Student: What stands out at this site on the target, a putative sulfur carrier protein from Gammaproteobacteria?

Tutor: An arginine in a loop, followed by two glycines that leave the backbone accessible. All structures and outcomes here are computed, so experiments could disagree.

Student: The target sequence is MSTIQVELPAALQPLADGAAVMALDGTSVGDALAALQARHLAVGQRILTRGGALREHVNIFLDEDDVRALAGLETPLAGYRRMTIVPSVAGG
The starting antibody Fv, with heavy (HC) and light (LC) chains each numbered sequentially, is VH: QVQLQQSGAELMKPGASVKISCKATGYTFTDYDMEWVKQRPGHGLEWIGEIYPENGDTHYNEKFKGKATFTADKSSNTAYMQLSSLTSEDSAVYYCARRPPFGFYSPTYWGQGTSVTVSS VL: DIKMTQSPSSMYASLGERVTITCKASQDIEKYLNWFQQKPGKSPKTLIYRADRLADGVPSRFSGSGSGQDYSLTISSLEYEDMGIYYCLQLYDDTFTFGSGTKLEIK

This is the structural model for those sequences.
Amino acid sequence: MSTIQVELPAALQPLADGAAVMALDGTSVGDALAALQARHLAVGQRILTRGGALREHVNIFLDEDDVRALAGLETPLAGYRRMTIVPSVAGG
Amino acid sequence: QVQLQQSGAELMKPGASVKISCKATGYTFTDYDMEWVKQRPGHGLEWIGEIYPENGDTHYNEKFKGKATFTADKSSNTAYMQLSSLTSEDSAVYYCARRPPFGFYSPTYWGQGTSVTVSS
Amino acid sequence: DIKMTQSPSSMYASLGERVTITCKASQDIEKYLNWFQQKPGKSPKTLIYRADRLADGVPSRFSGSGSGQDYSLTISSLEYEDMGIYYCLQLYDDTFTFGSGTKLEIK
């Protein structure tokens, strides 16, 4: 179980009562996102599909590492300090 | 242990409406989505949609919009599906199934099914 | 909607045989796929979730594999109680879709 500092993009902050950063606990990226969704359902709905997959236009970084280049939502949090949620720009 | 108990079989006339219940035990009802699935003989399984009982949010397969309506009663831990304007095409077995909102970590649990027969 | 192509539609196999059933998705579904077994007259039962994780109480002769668009369910040694219809289900997007099913009969 690890604690990670989660940074929200400006567009999602109103859905999180204005929070730009929050501490979340979990073993994996997916665990932290489940905790985020439980605290702020609308934020979770913008990040994950109803089936729990990361939406194609959303990227997640652990420190500087793109989780899609790692194990995706199953990527362990241990060893990381920051999770950044970033909407991707069309054109990829 | 998780259990989903559905209401009994229904014999219906064309044009009527029917309401199927799905009572949940063994878990916190408001923490999980409830799925509804249709099975006609020889046609396999079709996803109708889901409801999140905590806030009543629904999502329907486009094919079933206007046909199916979901509700949930938090006080009795029971989900409902109403089928309107019944035709012979609605004769099927209907299942409820539980899924967590973050579903890739948990298996789906199923009710026993409710047979609806629409006579001509 | 993501289309799921399941094959074969039906098959016969002998006791003790290794059986493989496949599902192909119309796009990458990142292992958001479940397998279900439905015995005659019964409701479906979850066998495998997240493509390769065995559900509680399911015999170890069942296994799942795959990634991307291509997924398989394997029964390592077929038993009489394994007769029934097998379905895959993708849960990747906001509209879930089943495969068409595979009827498994023992000769």
How do they meet?

Tutor: That arginine, target Arg50, forms a salt bridge with HC Glu50, while HC Arg99 and LC Asp94 hydrogen-bond to its backbone. Aromatic binder residues cover the adjoining loop.

Student: The first step puts aspartate in place of HC Tyr52 and proline in place of LC Leu91. Would that be expected to raise or lower binding?

Tutor: Lower it, most likely, so the start remains the current lead. Tyr52 rests against target Leu41, and Leu91 grazes target Gly51. The variant has no reliable placement; lost hydrophobic contact or a proline-constrained loop could be responsible.

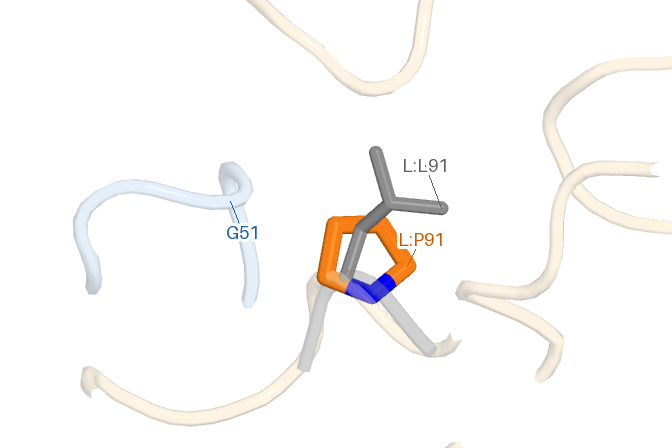
Proline in place of LC Leu91 near target Gly51, with the old side chain gray, the new orange and the target blue. The close-ups each come from a single predicted structure, whose polar contacts are dashed; some don't hold up in repeat predictions, and the text doesn't count them.

Student: With serine in place of HC Gly103 and asparagine in place of LC Asp93, is it a weaker or stronger predicted partner?

Tutor: Stronger, it appears, and it becomes the current lead. Position 103 loses its faint contact with the target glycines, while 93 still skims target Thr49 through Gly51. LC Gln27 and Tyr92 gain target Glu56, and HC Phe102 leaves target Leu48 and Gly52. Removing a negative charge may ease the approach to Glu56, but neither mutation is isolated.

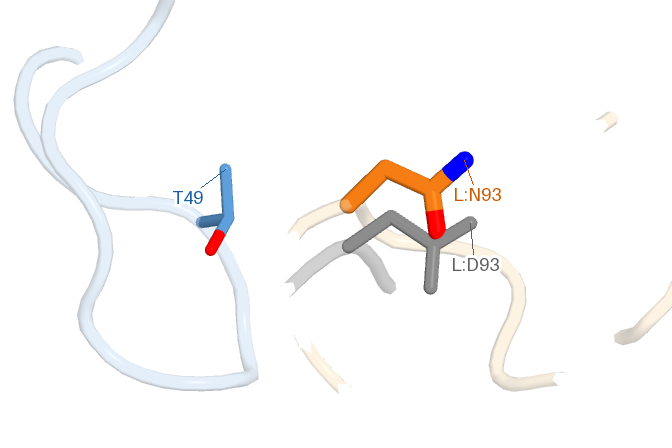
Asparagine in place of LC Asp93, beside target Thr49.

Student: Do arginine in place of HC Tyr52, isoleucine in place of LC Tyr32 and valine in place of LC Phe96 make a stronger predicted binder?

Tutor: No, a weaker one, with an uncertain pose, and we drop it. Three rings go at once: Tyr52 from target Leu41, Tyr32 from target Gly51 through Ala53, and Phe96 from target Arg50 and Gly51. Isoleucine also cannot reproduce Tyr32's hydrogen bond to the Gly52 backbone.

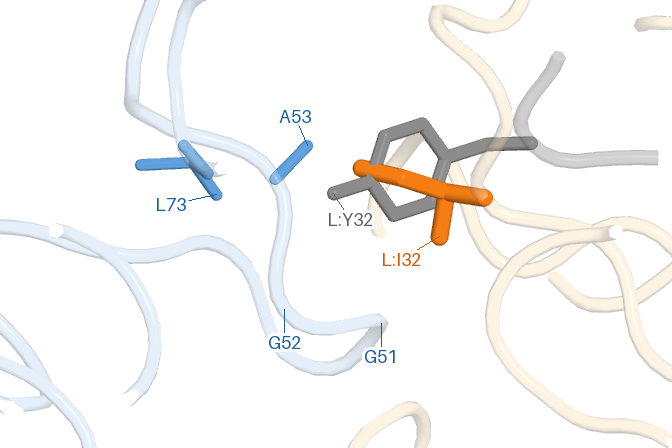
Isoleucine in place of LC Tyr32, with target Gly51, Gly52, Ala53 and Leu73.

Student: Would glutamate in place of HC Arg99 and tyrosine in place of HC Phe102 be expected to raise or lower binding?

Tutor: Lower it sharply, most likely, so the lead stands. Arg99 hydrogen-bonds to the target Arg50 backbone, and Phe102 touches target Gln37. No dependable pose emerges. Glutamate might seem suited to a target arginine, but it cannot donate that backbone bond.

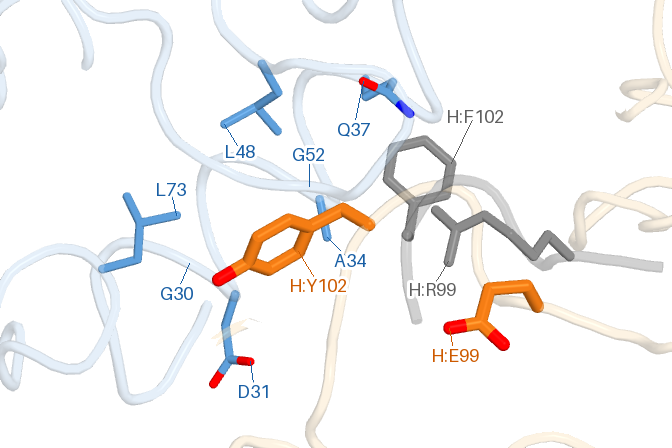
Tyrosine in place of HC Phe102 and glutamate in place of HC Arg99, with target Ala34, Gln37 and Leu48.

Student: With glycine in place of HC Phe104 and histidine in place of LC Tyr92, is it a weaker or stronger predicted partner?

Tutor: Apparently neither, so the lead is unchanged. Gly104 makes a backbone hydrogen bond with target Gly51, which Phe104 only brushes, and LC Leu91 settles against Gly51 too. His92 keeps the backbone bond to target Thr49 and contact with Ala53, but both it and LC Gln27 lose target Glu56. Gains and losses may cancel.

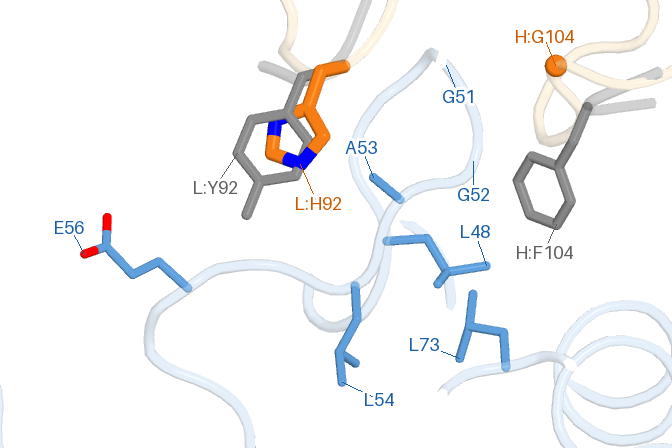
Histidine in place of LC Tyr92 and glycine in place of HC Phe104, with target Gly51, Ala53 and Glu56.

Student: Do serine in place of HC Arg99 and tyrosine in place of LC Arg50 make a stronger predicted binder?

Tutor: No, a much weaker one that cannot be placed reliably, and we discard it. Serine is probably too short to reach the target Arg50 backbone, and neutral tyrosine cannot keep LC Arg50's salt bridge with target Glu74.

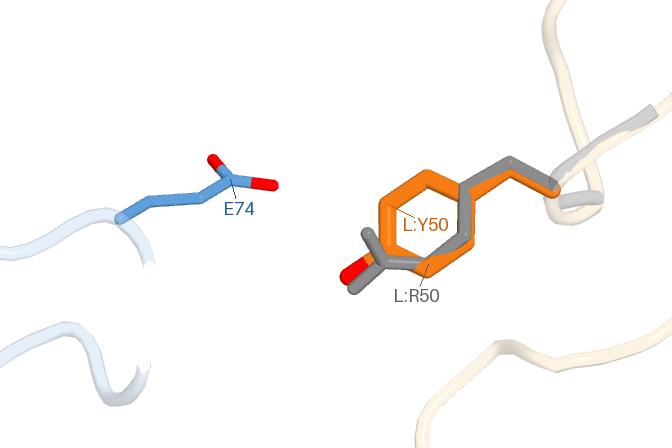
Tyrosine in place of LC Arg50, overlaid on the earlier pose near target Glu74.

Student: Would leucine in place of HC Phe102 and leucine in place of LC Asp94 be expected to raise or lower binding?

Tutor: Lower it greatly, most likely; the pose is unresolved and the lead stays. Phe102 meets target Gln37, while Asp94 both bonds to the target Arg50 backbone and pairs with target Arg55. Leucine's hydrocarbon side chain can do neither polar job.

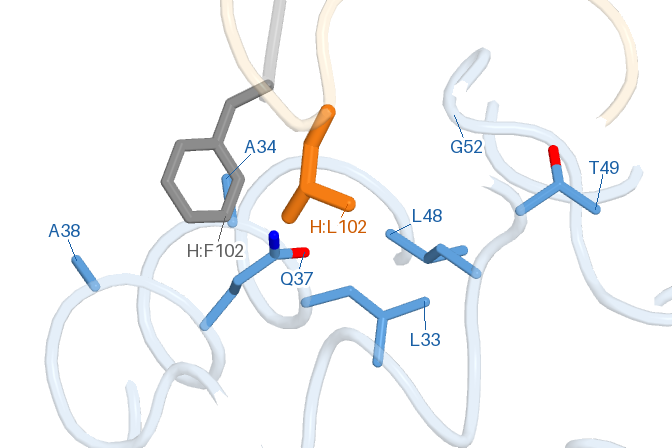
Leucine in place of HC Phe102, overlaid on the earlier pose near target Ala34, Gln37 and Leu48.

Student: With arginine in place of LC Tyr32 and glycine in place of LC Leu91, is it a weaker or stronger predicted partner?

Tutor: Far weaker, it appears, with no trustworthy pose, so we drop it. Tyr32's flat ring covers target Gly51 through Ala53, which a flexible, charged arginine may do poorly. Glycine also removes the side chain that lightly touches target Thr49 and Gly51.

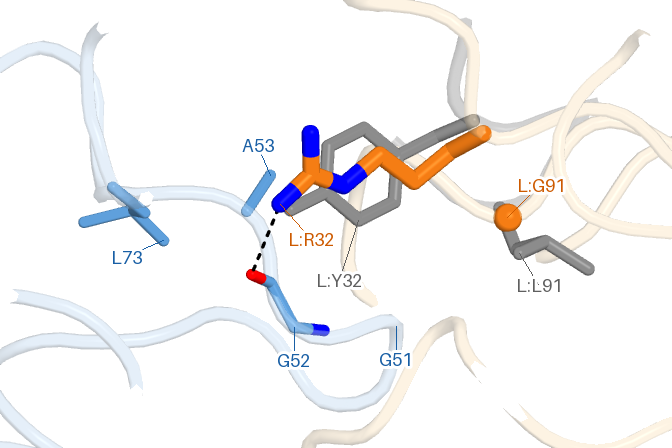
Arginine in place of LC Tyr32 and glycine in place of LC Leu91, with target Gly51, Gly52 and Ala53.

Student: Do glycine in place of HC Phe102 and serine in place of LC Asn93 make a stronger predicted binder?

Tutor: No, a weaker one of uncertain placement, and the lead holds. Glycine removes the ring beside target Gln37 and may loosen the loop. Asn93 only skims target Thr49 through Gly51, though its share is unknown.

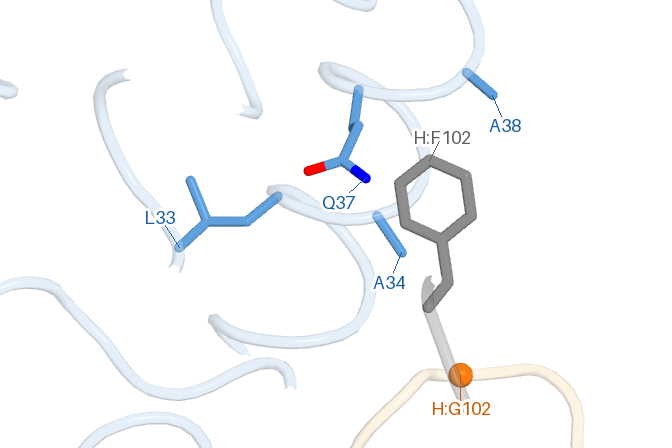
Glycine in place of HC Phe102, near target Ala34 and Gln37.

Student: Would aspartate in place of HC Gly56 and aspartate in place of LC Glu30 be expected to raise or lower binding?

Tutor: Raise it, most likely, giving a new current lead. Neither position steadily contacts the target before or after, but neighboring HC Asp57 gains a salt bridge with target Arg50. Any benefit seems indirect, perhaps through loop shape or added negative charge.

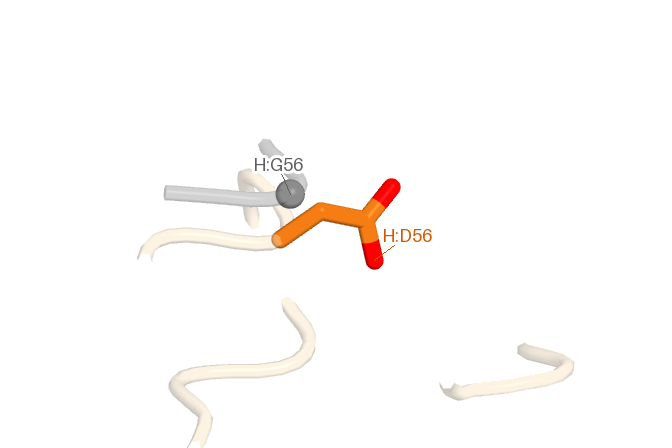
Aspartate in place of HC Gly56, with no target residue close enough to draw.

Student: With aspartate in place of HC Glu50, serine in place of LC Tyr92 and methionine in place of LC Phe96, is it a weaker or stronger predicted partner?

Tutor: Much weaker, it appears; the pose is unreliable and we keep the lead. Glu50 and Phe96 flank target Arg50, and Tyr92 contacts target Thr49, Ala53 and Glu56. Aspartate preserves the charge but may fall short of the arginine, while two rings are lost.

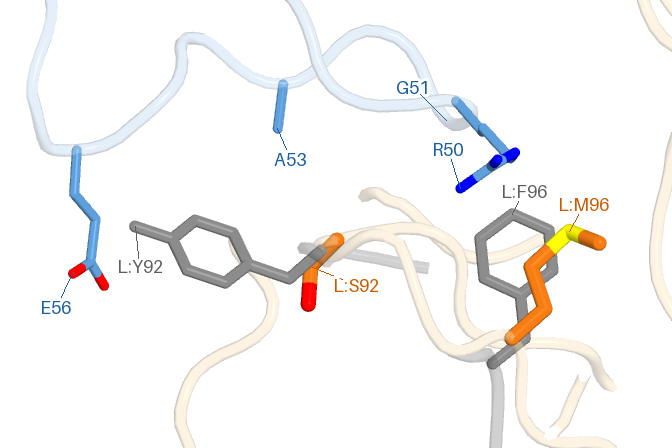
Serine in place of LC Tyr92 and methionine in place of LC Phe96, with target Arg50, Ala53 and Glu56.

Student: Do serine in place of HC Phe102 and asparagine in place of LC Arg53 make a stronger predicted binder?

Tutor: No, a weaker one, which we discard. Phe102 now lies against target Gln37, Leu41, Gln45 and Arg50, and Arg53 forms a salt bridge with target Glu74. Neither smaller replacement keeps a steady contact, so either loss could matter.

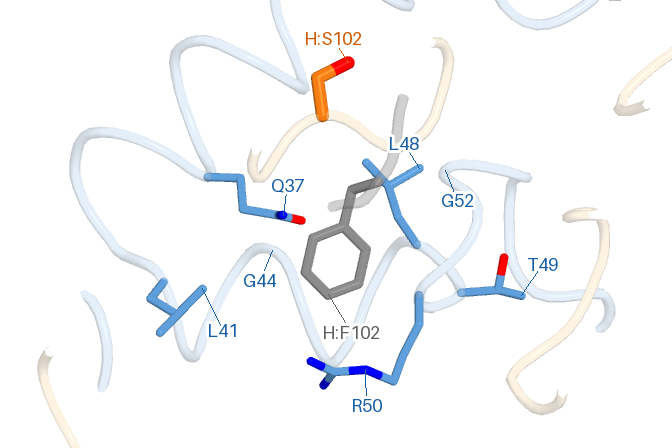
Serine in place of HC Phe102, with target Gln37, Leu41 and Arg50.

Student: Would threonine in place of LC Asp94 and tyrosine in place of LC Phe96 be expected to raise or lower binding?

Tutor: Lower it substantially, most likely, leaving the pose in doubt and the lead intact. Threonine lacks the charge to pair with target Arg55, and tyrosine's hydroxyl may crowd the spot where Phe96 meets target Arg50 and Gly51.

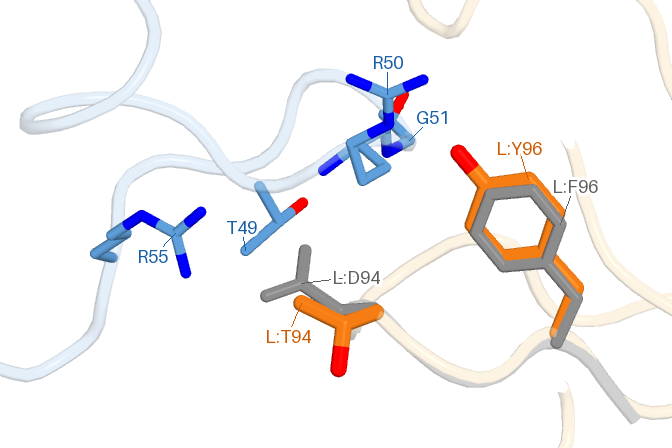
Threonine in place of LC Asp94 and tyrosine in place of LC Phe96, overlaid on the earlier pose with target Arg50, Gly51 and Arg55.

Student: With leucine in place of HC Pro101, glutamine in place of HC Ser103 and phenylalanine in place of LC Leu91, is it a weaker or stronger predicted partner?

Tutor: Stronger, it appears, and it becomes the current lead. Pro101 only grazes target Gln37, whereas Leu101 sits against target Ala34. Phe91 covers target Gly51 more fully, and Gln103 gives up serine's faint contacts. HC Phe102 trades target Gln37 and Gln45 for Gly30, Ala34 and Gly52, while HC His59 loses a hydrogen bond to target Arg50. Better nonpolar fit may explain the combined gain.

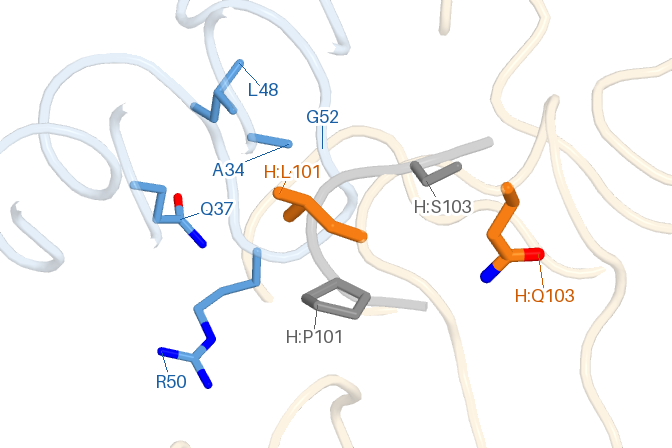
Leucine in place of HC Pro101 and glutamine in place of HC Ser103, with the old binder overlaid on the new pose near target Ala34, Gln37 and Gly52.

Student: Do leucine in place of HC Tyr105 and tryptophan in place of LC Asp94 make a stronger predicted binder?

Tutor: No, a far weaker one without a settled pose, so we drop it. Leucine cannot make Tyr105's hydrogen bonds to target Ser28 and Asp31. Tryptophan puts uncharged bulk where Asp94 holds target Arg50 and Arg55.

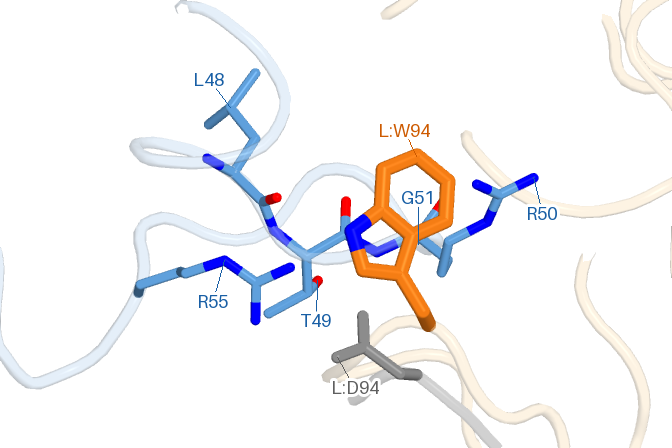
Tryptophan in place of LC Asp94, overlaid on the earlier pose with target Arg50 and Arg55.

Student: Would glycine in place of HC Arg99, phenylalanine in place of HC Tyr105 and leucine in place of LC Phe96 be expected to raise or lower binding?

Tutor: Lower it steeply, most likely; placement is uncertain and the lead remains. Gone are the donor to the target Arg50 backbone, the hydroxyl facing target Ser28 and Asp31, and the ring against target Arg50 and Gly51. Their effects cannot be separated.

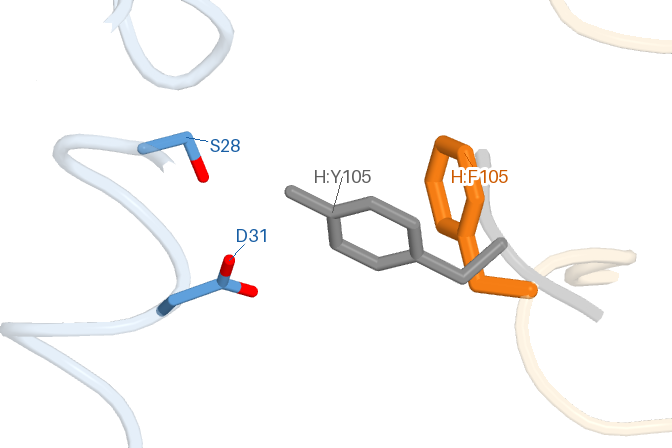
Phenylalanine in place of HC Tyr105, overlaid on the earlier pose with target Ser28 and Asp31.

Student: With histidine in place of HC Tyr52 and tyrosine in place of HC Phe104, is it a weaker or stronger predicted partner?

Tutor: Stronger, it appears, and we carry both forward. His52 loses the contact with target Leu41, while Tyr104 touches target Leu73 as well as the Glu74 that Phe104 reaches. A ring with a polar tip may suit this mixed patch, though neither mutation is tested alone.

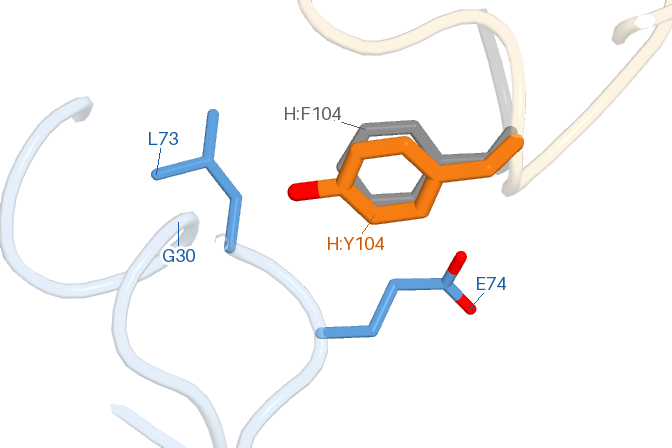
Tyrosine in place of HC Phe104, with target Gly30, Leu73 and Glu74.

Student: Which design is best overall?

Tutor: That last one, predicted to bind far better than the start, with a confidently modelled interface. It carries HC His52, Asp56, Leu101, Gln103 and Tyr104, and LC Asp30, Phe91 and Asn93. Its sequence is VH: QVQLQQSGAELMKPGASVKISCKATGYTFTDYDMEWVKQRPGHGLEWIGEIHPENDDTHYNEKFKGKATFTADKSSNTAYMQLSSLTSEDSAVYYCARRPLFQYYSPTYWGQGTSVTVSS VL: DIKMTQSPSSMYASLGERVTITCKASQDIDKYLNWFQQKPGKSPKTLIYRADRLADGVPSRFSGSGSGQDYSLTISSLEYEDMGIYYCLQFYNDTFTFGSGTKLEIK

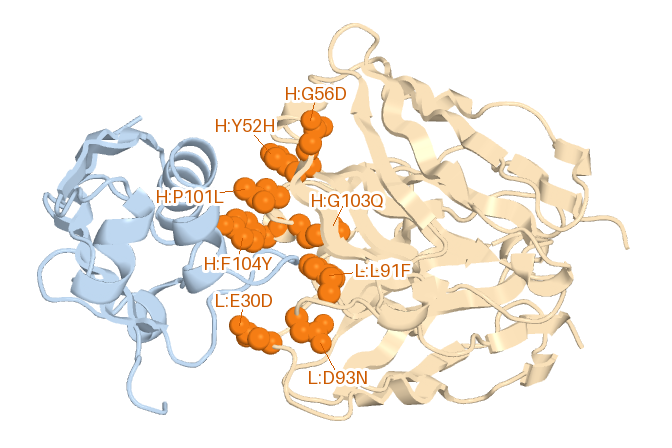
The final complex, with the target pale blue, the binder pale orange and side chains that differ from the start as orange spheres.

Student: So what does this target want?

Tutor: The predictions favor surrounding target Arg50: acids at HC Glu50 and Asp57 for its charge, HC Arg99 and LC Asp94 for its backbone, and Asp94 again for target Arg55. They favor rings at LC Tyr32, Phe91, Tyr92 and Phe96 along that loop, and hydrophobic bulk at HC Leu101 and Phe102 against target Ala34, Leu48 and Leu73. At the edges, HC Tyr105 offers a hydroxyl to target Ser28 and Asp31, while HC Tyr104 and LC Arg53 meet target Glu74.

They disfavor replacing HC Arg99 or Phe102, or LC Tyr32, Asp94 or Phe96. Every variant doing so is predicted to bind worse, although each also carries other mutations, so no single loss is proven responsible.